Mutating a helical minibinder against a GIY-YIG nuclease family protein

The target was a GIY-YIG nuclease family protein from Pseudomonadota, possibly a single domain of a larger chain. The binding site comprised a short helix, the loop after it and parts of the neighbouring strands.

Target sequence: MFEPDWVKNTQGGWLPLEAADLSNVTTEGVYLIWHGAYSLQDARGQNQTQLGRWVRVGQGIVKSRLEAHRLDPAILAYRRGDLYVTWAAVQAAHRDGVERYLGELLKPLVAERFPQAQPIPVRLPSAA

Starting binder sequence: MDKEERKLYAEFMRILNKMGKKAEAQAIEENFDFIVNTMPPKERKKDMKKSVKLLKKAYKKAQ

Folding the sequences together gives this model.
């Protein structure tokens, strides 16, 4: 199973979509957007609720895609606490398969169509 | 929800519908229990204010 190098902040946690510094991001690959229990856990220093929801799976030029998503009303509709984001470099030939795999597995709230490519299994991002 | 939070929720839903996001508005109504149970009331109100602000910004940009 492929293990993408999912981006984290300097403390091993996740970056908020609204505030992440994208100015030096040149990554081309896949990205994930979600909300939920991670931000509640940080606020309370306590676990355990897995009430977060995957909001979007996508691919492409990560900076450009995430900047557009910051003001996307379809994504903002599902805001529940901060939206968090991660991304990883994925070779162009594998992006459709990785996106398909993640889309079918995670069933994000904002989904248009998944590519028709053969799914390529990847390890999900994990909290620090 | 208190009176202010109900007003914020109504404004958010109004803007979504004006932007043609009826399916999203429907999904939010169908998931009402999730919305109210996600975070404590004070944090929920603060979060809804941010959501309305961002959605208004998106609406103005689309004009």

The starting binder had 63 residues and three helices. Its first two helices met the target helix around Pro73 and Ala77, the end of its second reached target Arg80, and its third ran past target Leu71, Leu76 and Arg79. Nothing was measured in the laboratory, and every structure and outcome here was computed. Each mutant was built on and compared with the template, meaning the best design up to that point.

Predicted binding affinity following A23K/N37K turned out higher. Both positions lay in the binder's second helix, and neither held a steady target contact before or after. Elsewhere, binder Phe12 gained target Leu76, binder Glu24 moved from target Ala77 and Tyr78 to Pro73 and Ala74, and binder Leu16 left target Ala77. The benefit may have been indirect and could not be assigned to either lysine alone. This mutant became the template.

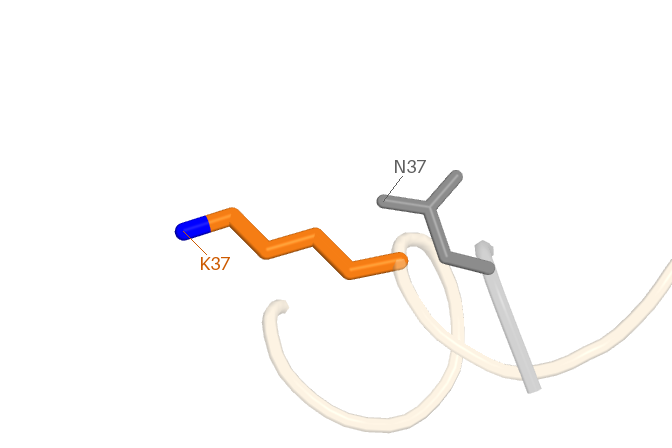
The N37K mutation, with the old side chain gray and the new one orange; target residues, blue in the close-ups, are too distant to appear here. Here and below, any dashes link polar atoms that lie close in one sampled model; the text counts only contacts that most of the models share.

Binding was evaluated for T38Q/P40Y, which hurt the prediction badly. Binder Thr38, at the end of the second helix, had packed against target Gln50 and hydrogen-bonded to Arg80, whereas glutamine only grazed target Leu40. In the following loop, tyrosine kept the proline's contact with target Leu40 and added Ser39 and Gln41. The lost hydrogen bond was a plausible cause, though the two mutations were not separated.

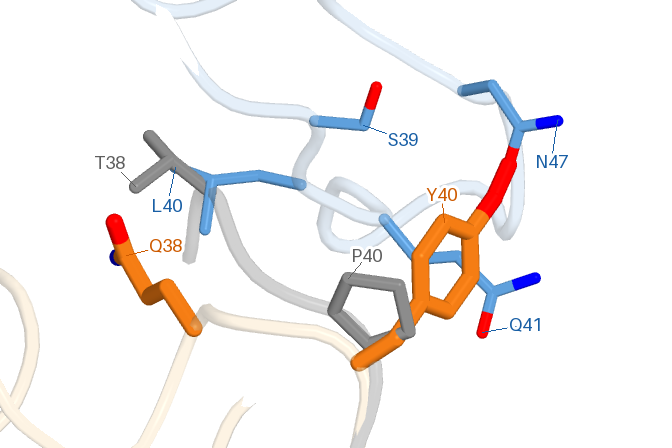
T38Q/P40Y beside target Ser39, Leu40, Gln41 and Asn47, with the old binder laid onto the new pose.

As long as D47E was included, the binder was predicted to fall far behind the template. Asp47, in the binder's third helix, formed a salt bridge and a backbone hydrogen bond with target Arg79, and also bonded to the backbone of target Gly81. Glutamate kept the Arg79 interactions but lost the Gly81 bond, and binder Thr38 lost its bond to target Arg80. The extra methylene probably put the charge out of position for this loop.

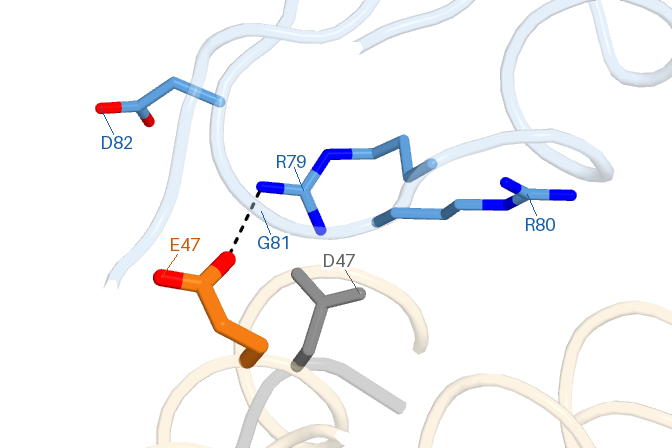
D47E beside target Arg79, Arg80, Gly81 and Asp82.

Modelled affinity following I35Q came out much lower. Both side chains packed against target Arg80 from the second helix, but binder Asn31 lost its hydrogen bond to the target Arg79 backbone, and binder Leu55 left target Leu76. An arginine has a nonpolar stem, which isoleucine may have supported better than a flexible, polar glutamine.

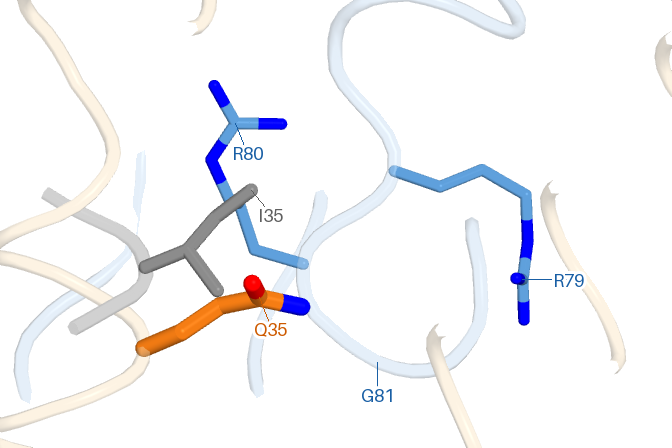
I35Q beside target Arg79, Arg80 and Gly81.

Evaluation of L16I showed a large drop in predicted binding. Either residue at this first-helix position only brushed target Pro73. Binder Thr38 gained a hydrogen bond to target Tyr38, but binder Phe12 and Leu55 both lost target Leu76, and binder Glu24 lost target Pro73. Isoleucine branches close to the backbone and may have disturbed how the binder's helices sat together.

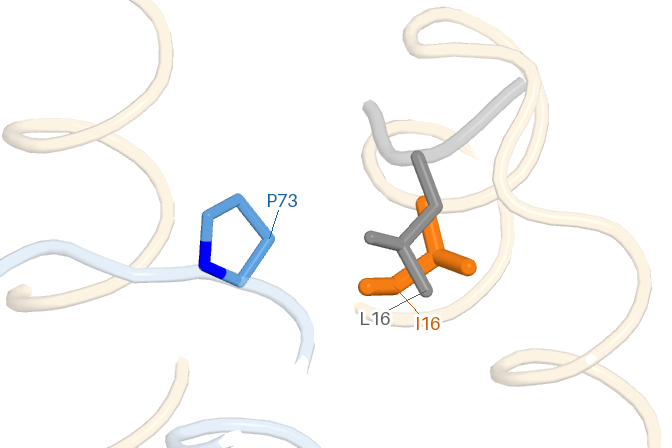
L16I beside target Pro73.

With N31E included, the binder was expected to underperform the template. Asn31, in the binder's second helix, had packed against target Tyr78 and hydrogen-bonded to the backbone of Arg79. Glutamate traded these for salt bridges with target Arg53 and Arg80. A carboxylate cannot donate a hydrogen bond as an amide can, and the new charge pairs apparently did not make up the difference.

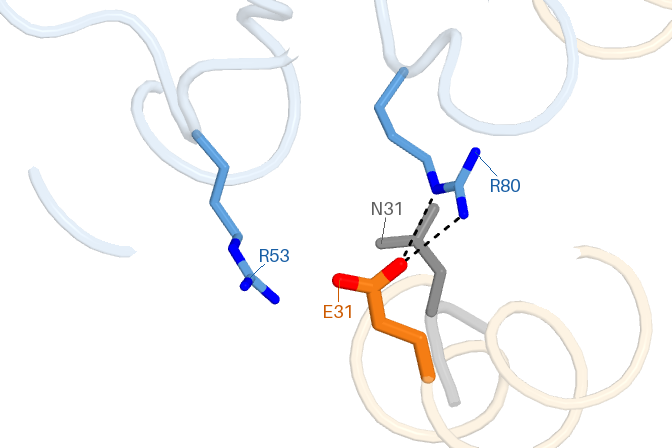
N31E beside target Arg53 and Arg80, with the old binder laid onto the new pose.

Computed affinity following N31A was far lower. Alanine gave up the same contacts and made only slight contact with target Arg80. Together, the two substitutions suggested that the asparagine's fit against the target loop mattered, and that glutamate's salt bridges had offered partial compensation.

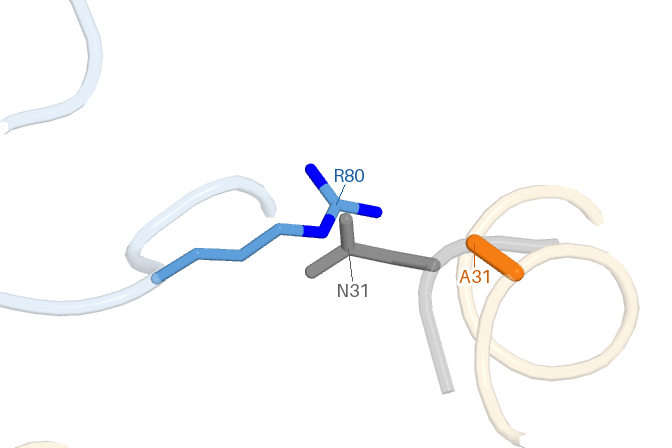
N31A beside target Arg80, with the old binder laid onto the new pose.

Binding was evaluated for D2S, which helped in the model. Neither residue at this position near the binder's amino terminus touched the target steadily. Farther away, binder Phe34 and Thr38 gained target Tyr38, and Thr38 also gained target Leu40, while binder Met39 and Pro40 lost their respective contacts with those two residues. These shifts did not clearly explain the gain. D2S joined A23K/N37K in the template.

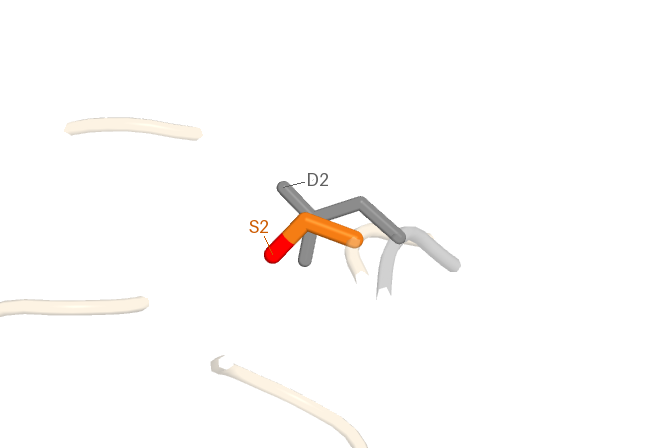
D2S, with no target residue near enough to be drawn.

As long as M39Y/D47W was present, the binder was predicted to trail the template by a wide margin. The model could not place this mutant reliably, so its contacts were unknown. Binder Met39 had rested on target Arg80 from the loop, and binder Asp47 had engaged target Arg79 and Gly81. Tryptophan removed the salt-bridging charge and added bulk, but the tyrosine could also have contributed.

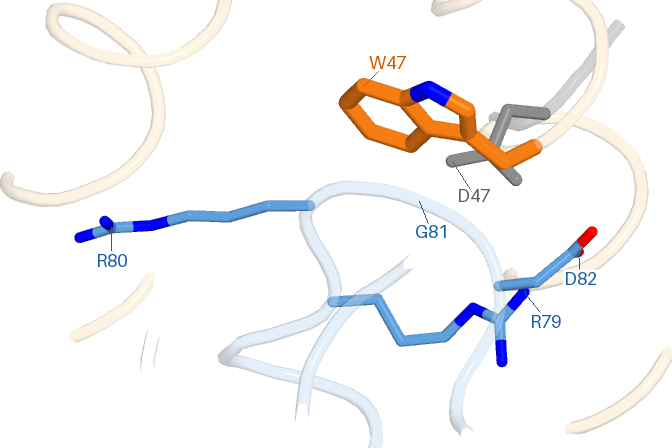
D47W beside target Arg79, Arg80, Gly81 and Asp82.

Predicted affinity following L54I fell steeply. In the third helix, isoleucine touched the same target residues as leucine: Glu18, Leu76 and Arg79. At a distance, binder Thr38 gained target Gln50 but lost target Tyr38 and a backbone hydrogen bond with Arg80, and binder Phe34 also left target Tyr38. The local contacts did not account for the drop, though the altered branching may have shifted the binder's seating.

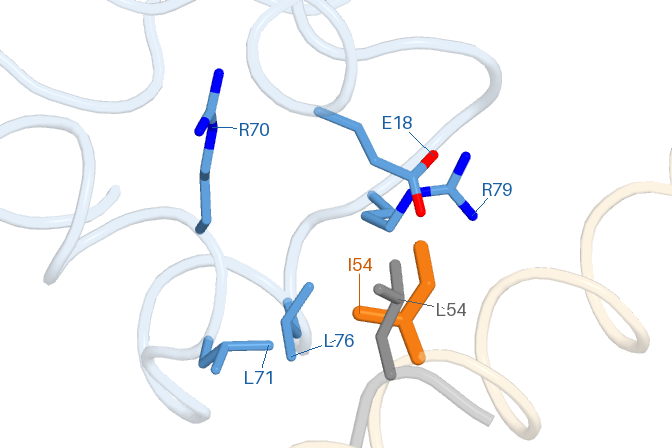
L54I among target Glu18, Arg70, Leu71, Leu76 and Arg79.

When T38S was evaluated, it greatly weakened modelled binding. Binder Thr38 had packed against target Tyr38 and Leu40 and hydrogen-bonded with Arg80. Serine lost that bonding, despite keeping a hydroxyl, and scarcely reached the other two residues. Threonine's methyl group probably both supplied packing and oriented the hydroxyl, a compact arrangement that the earlier glutamine also lacked.

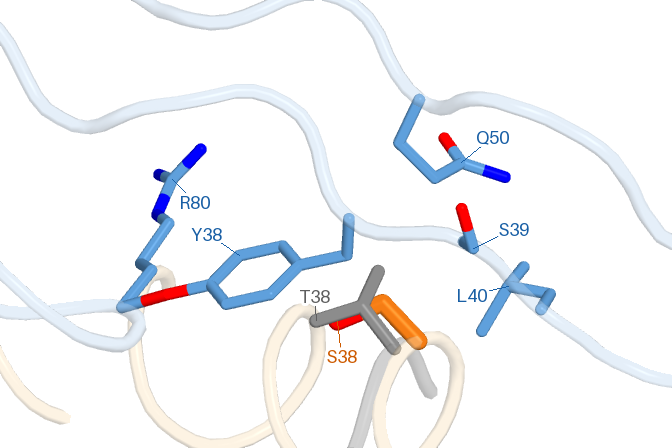
T38S among target Tyr38, Ser39, Leu40, Gln50 and Arg80.

Carrying K21R, the binder was expected to do far worse than the template. Both residues packed on target Pro73 from the loop between the binder's first two helices. However, binder Phe12 lost target Leu76, binder Glu24 slid from target Pro73 to Ala77, and binder Asn31 lost a hydrogen bond to target Arg53. Since the charge was conserved, arginine's broader tip may have been the difficulty.

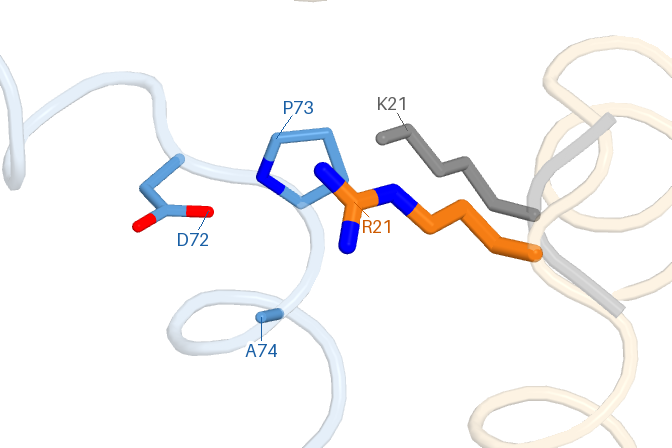
K21R beside target Asp72, Pro73 and Ala74.

Computed affinity following K21E/M39A turned out much lower, and no dependable binding arrangement emerged. One mutation reversed the binder's charge beside target Pro73, and the other removed most of the side chain that had rested on target Arg80. Either or both could have been responsible.

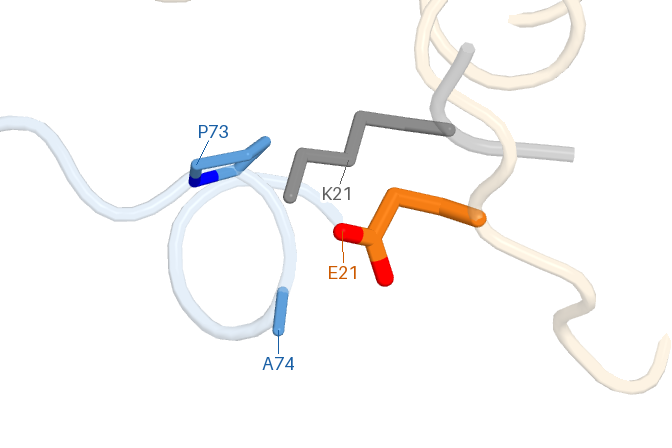
K21E beside target Pro73 and Ala74.

Binding was evaluated for L54F, which severely harmed the prediction and left the binder's placement uncertain. The rigid ring may have been too large for the space leucine occupied among target Glu18, Leu76 and Arg79. Taken with L54I, this suggested that the position needed a particular shape as well as a hydrophobic side chain.

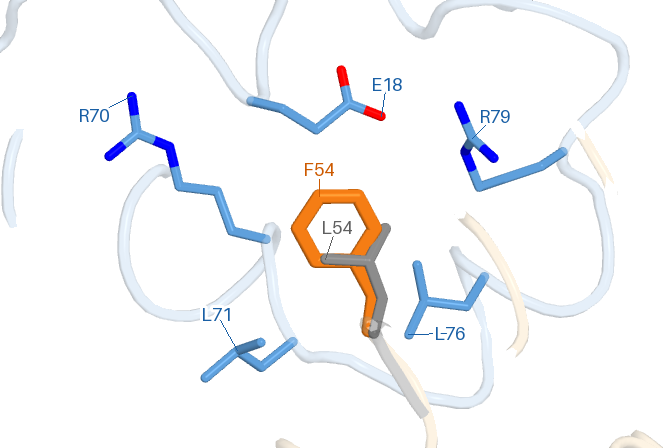
L54F among target Glu18, Arg70, Leu71, Leu76 and Arg79.

With I28L included, the binder was predicted to outbind the template. Isoleucine had packed on target Ala77 from the second helix, and leucine touched it only lightly. Binder Met39 and Pro40 took over target Tyr38 from binder Phe34 and Thr38, while Thr38 gained target Gln50 and binder Asn31 lost its bond to target Arg53. Leucine generally suits helices better, so the benefit may have come through the binder's own structure. I28L was carried into the template.

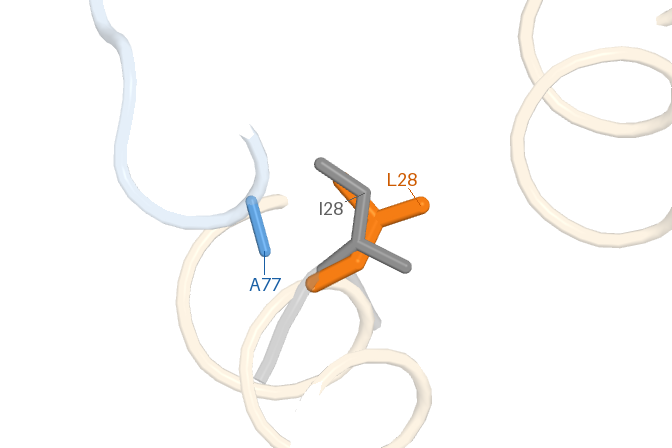
I28L beside target Ala77.

Modelled affinity following K37A/D47L was far lower, with no trustworthy complex to inspect. Binder Lys37 had only skimmed target Leu40 and Gln50. Leucine at binder position 47 relieved a like-charge approach to target Asp82, but could form neither the Arg79 salt bridge nor the Gly81 hydrogen bond. That loss seemed the likelier cause given D47E, although K37A was not tested alone.

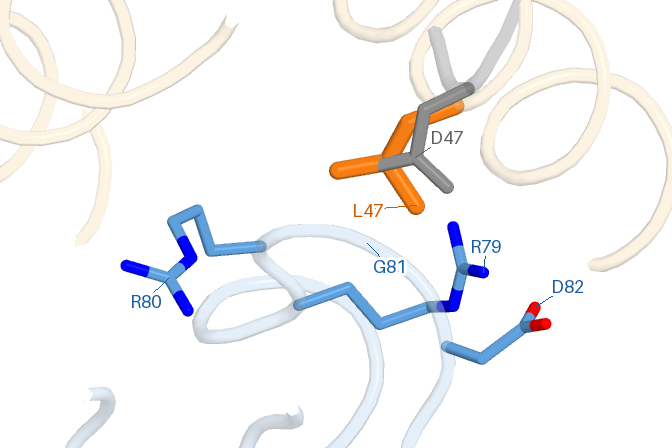
D47L beside target Arg79, Arg80, Gly81 and Asp82, with the mutant laid onto the earlier design's pose.

The best design overall was D2S/A23K/I28L/N37K. It had a confidently modelled interface and far better predicted binding than the starting binder.

Final binder sequence: MSKEERKLYAEFMRILNKMGKKKEAQALEENFDFIVKTMPPKERKKDMKKSVKLLKKAYKKAQ

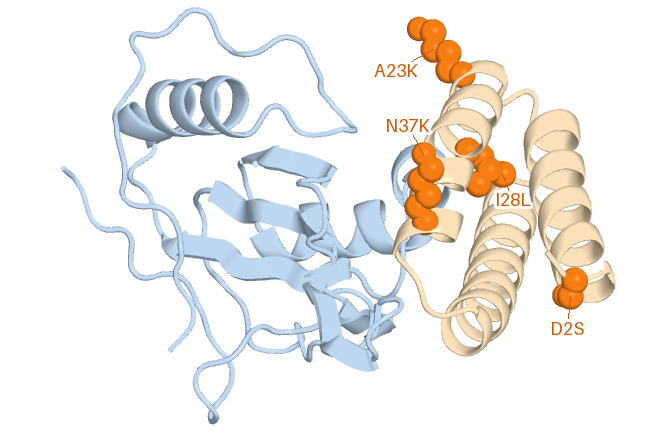
The final complex, with the target pale blue, the binder pale orange and the side chains that differ from the start as orange spheres.

For this target, the predictions favored short polar side chains fitted closely to the stretch from Ala77 to Gly81. Binder Asp47 paired with target Arg79 and bonded to the Gly81 backbone, binder Asn31 bonded to the backbone of target Ala77 and Arg79, and binder Thr38 bonded to target Arg80. Nonpolar packing surrounded these, with binder Ile35 and Met39 on target Arg80, and binder Phe12, Leu54 and Leu55 on target Leu76. The model also preferred leucine to isoleucine at binder positions 16, 28 and 54, and lysine at binder position 21 beside target Pro73.

The predictions argued against lengthening Asp47, trimming Asn31 or Thr38, making Ile35 polar, or reshaping Leu54 in the binder, and against trading a fitted backbone hydrogen bond for salt bridges. They favored leaving these central contacts intact and varying positions that touch the target lightly or not at all, though L16I showed that even those could be costly.